The target is a protein of the nuclear transport factor 2 family. Its binding site spans helices, strands and loops, and combines a hydrophobic patch with several arginines and lysines.

Target sequence: MLAVLFAAIAIDGSAPPPQDTSPRPPSATASQAFDPAAVRAIEAAAYDYVDGQLEGDTARVARVLHPDLAKRAVRSRPDPDEVLGLRRMSRDELVDLTRQGALKTPREKWDRSVRVLDVAGNVAVARVETPWFVDHLNLGRFGDRWVIVNALWYAKPRAN

Starting minibinder, 92 residues: GKAARESKARVKSYSAQVSKLLDEYAKVPPDDDAELERLLKQIDSLLNKINAEAIAAHKAGNKKLKDATLRVLDKKEYLTDGAIIKQEQAKQ

The two are predicted to dock like this:
């Protein structure tokens, strides 16, 4: 026979009625407060990622990419095939394309933004936007560094 | 097999032709919309041929060939994206 004692709880002197202490889900982005140092570091990594590609700076891009980076895009086609409609790119392929200047453009014409969407312990979500594409980045913190582990992106539809 | 080697050779040829057309595209004056469109149609046609080779490899159950073909396609699509971006910025 187990005598489980709730009596120890009941003796908390002159207790008021219990308050509802259930955690609330975080509200939409307006009320979330992330560690400012983490936000700055994540933003810096995301800017190194996008700006490094736009200036052709391989060292800048490479230092913020995990060796096992999964960079993927949904092909900009009507009804992309589930198996064949996913573009893939490794870290080494992206660094090589950056070295070739694939996206190299004049800095005065850059129009990009970074927004940190979530920080949860050692993982984070950031959004990079340019006039031509959107990247959803997943970052991990390794020691004191935030490093991009996944990028899922698409090319925006073009006006005729 | 022979079919896989022939597919690889076709993909290599299509890829080289895309690269040549991208070099031509980069030299077109940014306001020559007709020539830019003409070259992009040719590039898109070749990319579609590479994609068809990936579909054929997938249907044949040749995962290694399918993945290698998609890697070529994905790189050339990224370079095409970049070429288009550069021309659009140059119009401004």
């Amino acid at each position: 026979m187990l005598a489980v004692l709730f009596a120890a709880i009941a003796i908390d002197g002159s207790a008021p009625p219990p308050q509802d202490t259930s955690p609330r889900p975080p509200s939409a982005t307006a009320s979330q407060a992330f560690d400012p140092a983490a936000v700055r570091a994540i933003e810096a990594a995301a800017y190194d990622y996008v700006d490094g590609q736009l200036e052709g700076d391989t060292a800048r891009v490479a230092r913020v990419l995990h060796p096992d980076l999964a960079k993927r895009a949904v092909r900009s086609r009507p009804d992309p095939d589930e198996v064949l409609g996913l573009r893939r790119m490794s870290r080494d392929e992206l660094v090589d394309l950056t070295r070739q200047g694939a996206l190299k453009t004049p800095r005065e014409k850059w129009d990009r933004s970074v927004r940190v969407l979530d920080v949860a312990g050692n993982v984070a979500v950031a959004r990079v936007e340019t006039p031509w594409f959107v990247d959803h980045l997943n970052l991990g913190r390794f020691g004191d560094r935030w490093v991009i582990v996944n990028a899922l992106w698409y090319a925006k539809p073009r006006a005729n | 097999g022979k079919a896989a080697r022939e597919s690889k050779a076709r993909v290599k040829s299509y890829s080289a032709q895309v690269s040549k057309l991208l070099d031509e595209y980069a030299k077109v004056p940014p306001d020559d919309d007709a020539e830019l469109e003409r070259l992009l149609k040719q590039i898109d046609s070749l990319l579609n041929k590479i994609n068809a080779e990936a579909i054929a490899a997938h249907k044949a159950g040749n995962k290694k060939l399918k993945d290698a073909t998609l890697r070529v396609l994905d790189k050339k699509e990224y370079l095409t994206d970049g070429a288009i971006i550069k021309q659009e910025q140059a119009k401004q």

All structures and outcomes here were computed, and none was tested experimentally. The starting binder, which served as the first working design, met the target through helix 2, helix 3 and its C-terminal loop.

In round 1, R71A in helix 3 and E88G in the terminal loop lowered the predicted affinity. Binder R71 had formed a salt bridge with target E93, and binder E88 a hydrogen bond to target W132. Neither small replacement kept a steady contact, so either loss could have been responsible.

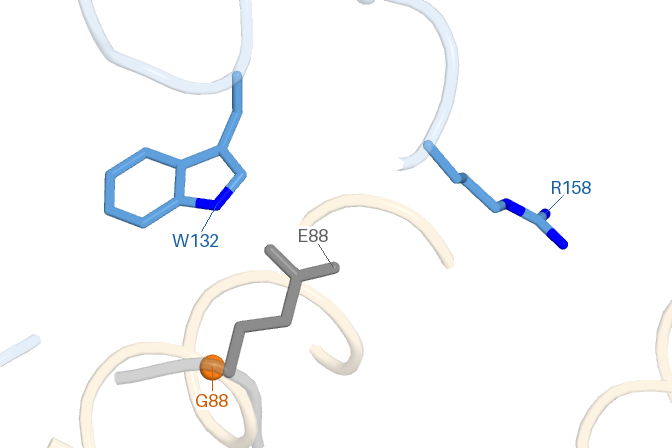
E88G beside target W132 and R158, with the old side chain in gray, the new residue in orange and target residues in blue. Dashes in these pictures mark polar contacts in a single prediction; the discussion ignores those that don't recur across predictions.

Round 2 combined Y78M in helix 3 with E88Q and was strongly disfavored by the calculation. The tyrosine had hydrogen-bonded to target Q53 and nestled among target M89, L97, A102, L103 and W153. Methionine, with neither ring nor hydroxyl, retained only M89 and L97, while binder Q88 merely grazed target W132. Poorer filling of the hydrophobic patch was a likely cause, although the edits were not separated.

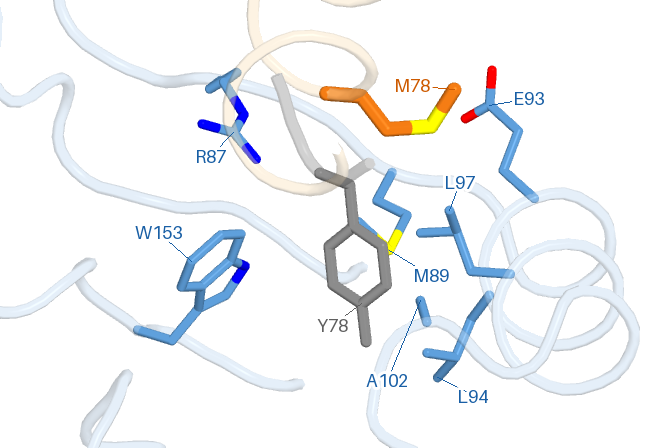
Y78M among target M89, L94, L97, A102 and W153.

Predicted affinity was lower with E77V, the helix 3 edit of round 3. Valine still lay against target R87 but could not make the glutamate's salt bridges to target R75 and R87, suggesting that this position needed a negative charge.

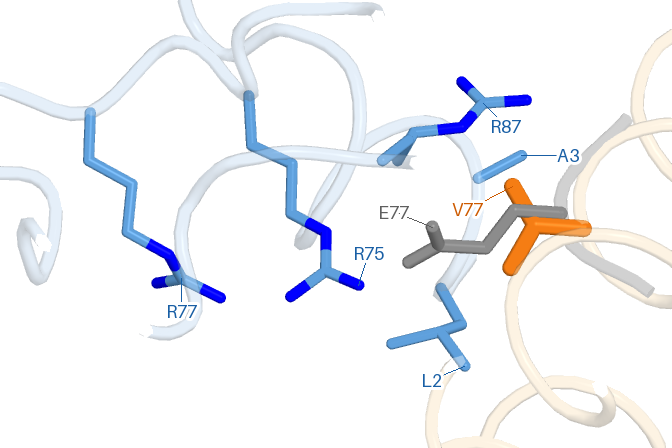
E77V with target R75, R77 and R87.

Round 4 placed L79P in helix 3, and predicted affinity was far lower. The leucine's contact with target L97 disappeared, and neighboring binder Y78 lost target Q53, A102 and L103. Proline lacks the backbone hydrogen that helices use for bonding, so it may have distorted this segment.

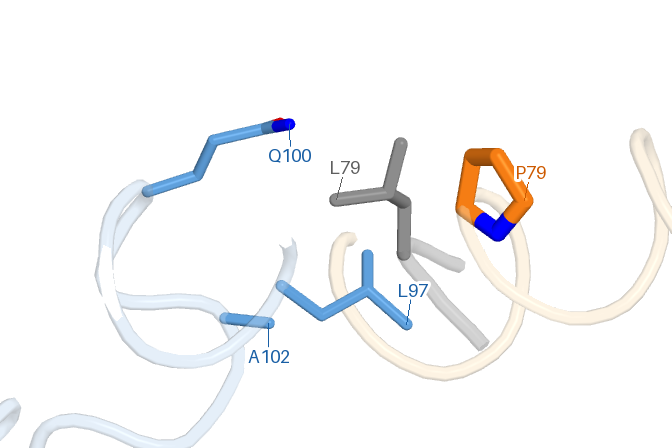
L79P near target L97, Q100 and A102.

The calculation disfavored K66H and K86I, both in helix 3, in round 5. Histidine gave up the contact of binder K66 with target L84. Binder K86 had rested along target L103 and K104 and hydrogen-bonded to the backbone of target G101, whereas isoleucine, shorter and nonpolar, only brushed that loop.

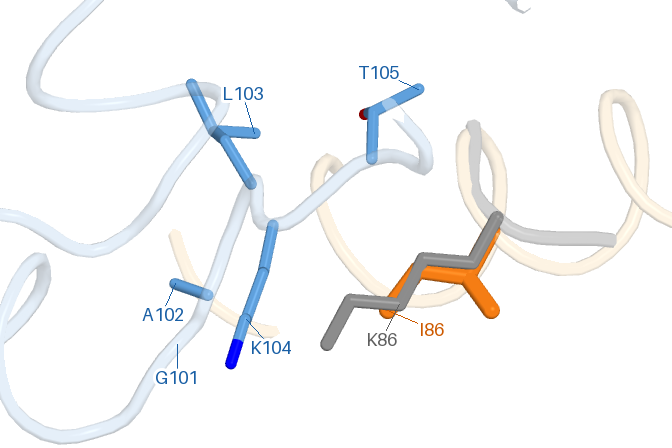
K86I alongside target residues G101 to T105.

In round 6, the helix 3 edits L73W and G82L gave much lower predicted affinity. Tryptophan kept the leucine's contact with target R75 and added target R77, and the new L82 pressed against target A102 and L103, which glycine had hardly reached. However, binder E77 lost its salt bridge to target R75, and binder Y78 its hydrogen bond to target Q53. The added bulk may have displaced more valuable interactions than it supplied.

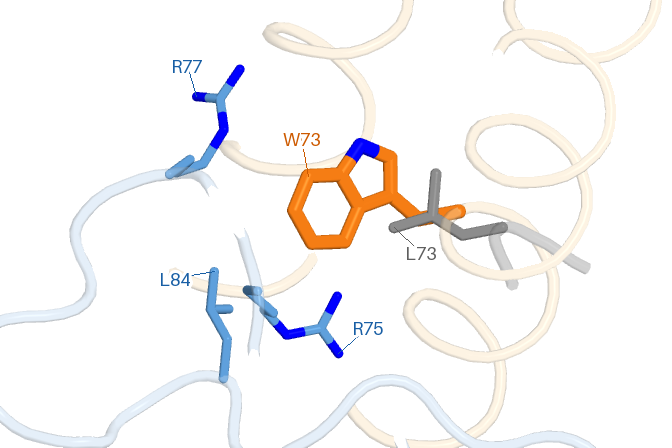
L73W with target R75, R77 and L84.

L79Y with K86M, in round 7, was disfavored by the calculation. Tyrosine preserved the contact with target L97, reached target A102 and hydrogen-bonded to target Q100. Methionine lost the lysine's bond to the target G101 backbone and scarcely met target K104. That loss may have outweighed the gains, but the tyrosine's own effect remained unknown.

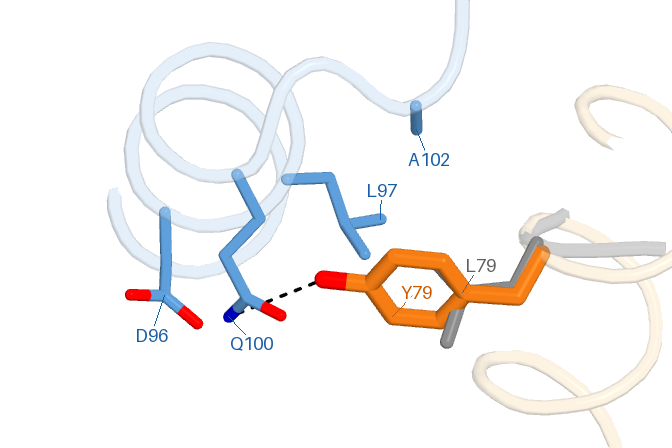
L79Y facing target D96, L97, Q100 and A102.

Round 8 tested E77L, which lowered predicted affinity. Leucine touched both target R75 and R87 but could pair with neither charge. As with valine, nonpolar contact appeared to be a poor substitute for the salt bridges.

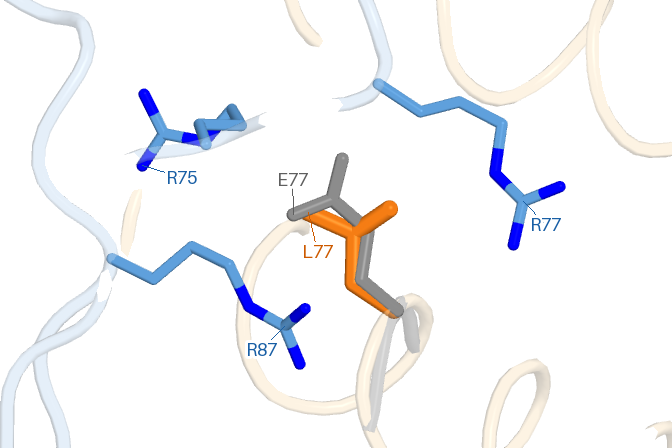
E77L next to target R75, R77 and R87.

Predicted affinity fell sharply with Y78V and K86Y in round 9. Like methionine earlier, valine at binder position 78 held only target M89 and L97, and binder Y86 made no lasting contact in place of the lysine's. Both variants lacking Y78 thus fared very poorly, which pointed to the tyrosine, though each carried a second edit.

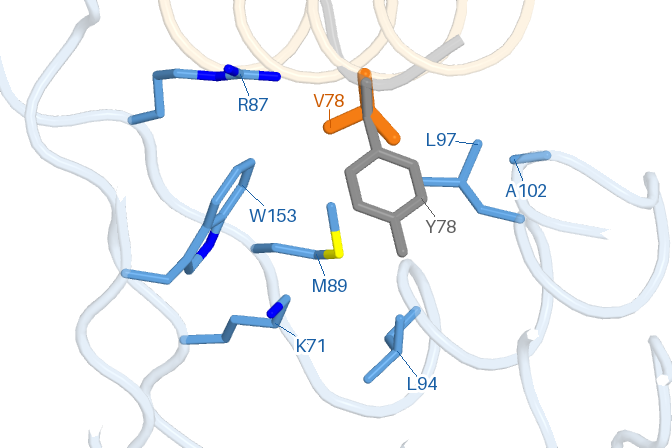
Y78V with target K71, M89, L97, A102 and W153.

Round 10 paired I85V in helix 3 with K86I, and the calculation disfavored the result. Valine stayed on target W132 and exchanged target F133 for L103. Binder I86 touched target A102 but lacked the lysine's hydrogen bond, and binder Y78 lost target A102 and L103.

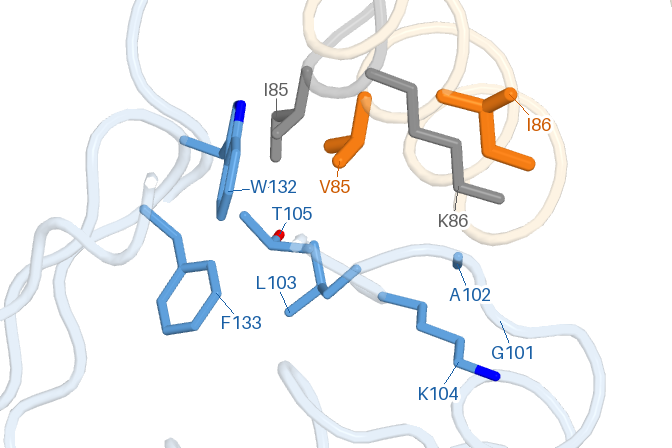
I85V and K86I near target G101 to T105, W132 and F133.

I85V alone, in round 11, left predicted affinity essentially unchanged. Valine made the same exchange of target F133 for L103 while keeping W132. Tolerance of the smaller side chain implicated K86I in the previous round's decline. The edit was not kept, and the starting sequence remained the working design.

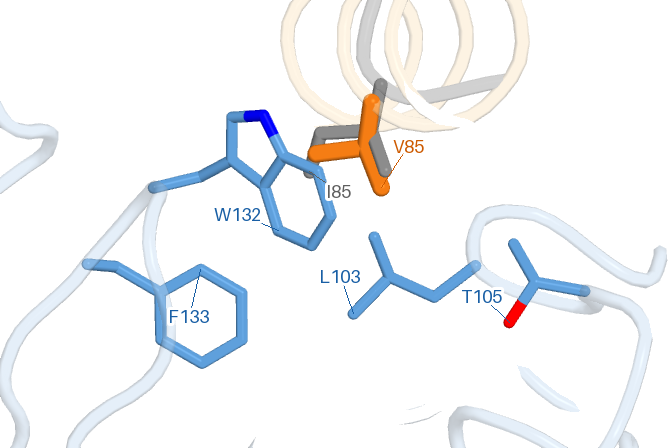
I85V with target L103, T105, W132 and F133.

In round 12, K75M in helix 3 and Q89F in the terminal loop gave higher predicted affinity, and both entered the working design. Binder K75 had made no stable contact, whereas methionine lay against target E93 and L97, plausibly extending the nonpolar interface. Phenylalanine kept the glutamine's packing with target T105, K109 and W132 but could not make its side-chain hydrogen bond to the K109 backbone. Neither edit was tested alone.

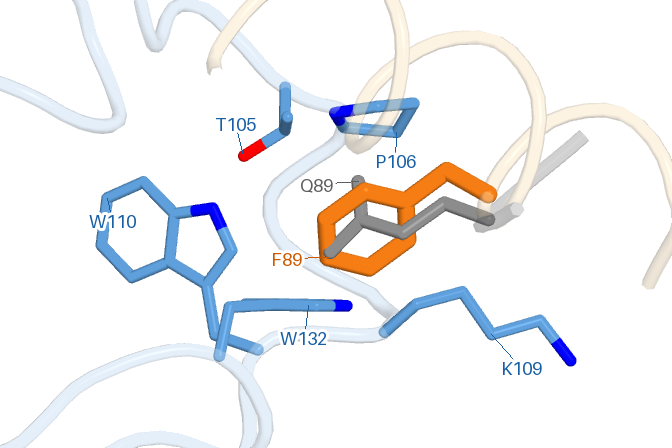
Q89F beside target T105, K109, W110 and W132.

The calculation favored D81E, in helix 3, in round 13, and it was carried forward. Both aspartate and glutamate formed a salt bridge with target R87. The longer side chain may have reached the arginine more comfortably, but the contacts did not explain the difference.

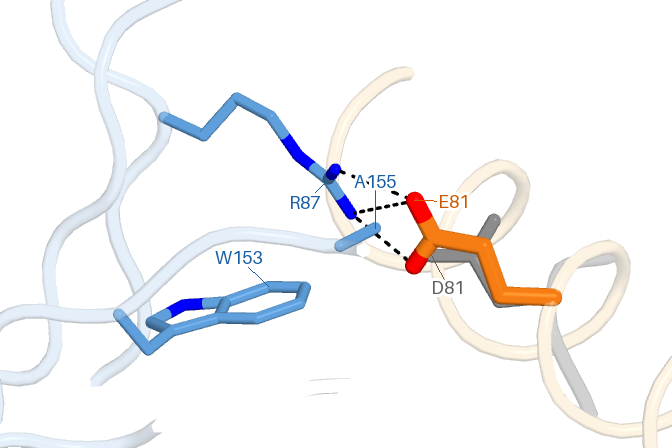
D81E with target R87, W153 and A155.

Round 14 introduced L79P and E81A, and predicted affinity was far lower than for the working design. Binder L79 had by now been touching target L97, Q100 and A102, of which proline kept only L97. Alanine removed the salt bridge to target R87. The result echoed round 4, although the lost charge may also have contributed, and neither edit was retained.

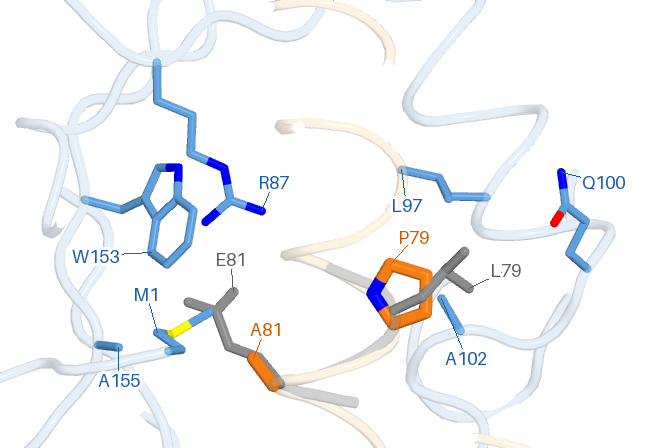
L79P and E81A with target R87, L97, Q100 and A102.

L40E in helix 2 and F89P, in round 15, were favored by the calculation and joined the working design. Glutamate formed a salt bridge with target R158, which leucine had only skimmed. Proline gave up the phenylalanine's packing with target T105, K109, W110 and W132, leaving a marginal contact with K109. The new charge pair may have outweighed this loss, and a loop probably accommodated proline more easily than a helix, but the two effects were not separated.

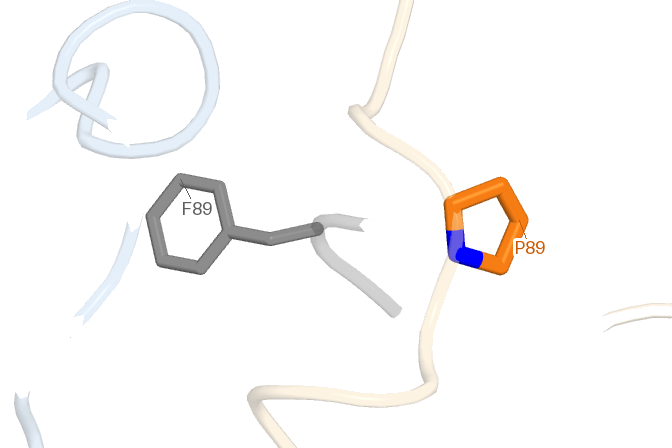
F89P, with the old binder laid onto the new pose and no target residue close enough to be drawn.

This last variant was the best overall, with far higher predicted affinity than the start and a confidently modelled interface. It differed from the start by L40E, K75M, D81E and Q89P.

Final sequence: GKAARESKARVKSYSAQVSKLLDEYAKVPPDDDAELERLEKQIDSLLNKINAEAIAAHKAGNKKLKDATLRVLDMKEYLTEGAIIKQEPAKQ

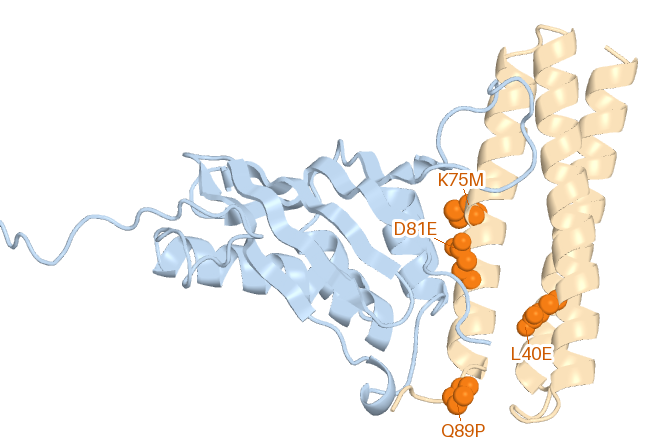
The final complex, with the target in pale blue, the binder in pale orange and side chains that differ from the start as orange spheres.

Overall, the predictions favored a binder whose helix 3 covered the target's hydrophobic patch. Tyrosine at binder position 78 supplied both broad packing and a hydrogen bond to target Q53, supported by the nonpolar L79 and M75 against target L97. Around this core, they favored acidic side chains facing the target's arginines: glutamate over valine or leucine at binder position 77, glutamate over aspartate at 81, and possibly glutamate at 40. Lysine appeared best suited to binder position 86, where it reached the target G101 backbone. Binder R71 and E88 were better retained than removed together, position 85 accepted isoleucine or valine, and close packing at 89 seemed dispensable.

The calculation disfavored proline at binder position 79, nonpolar residues at 77, added bulk at 73 and 82 together, and every variant that replaced binder Y78 or K86.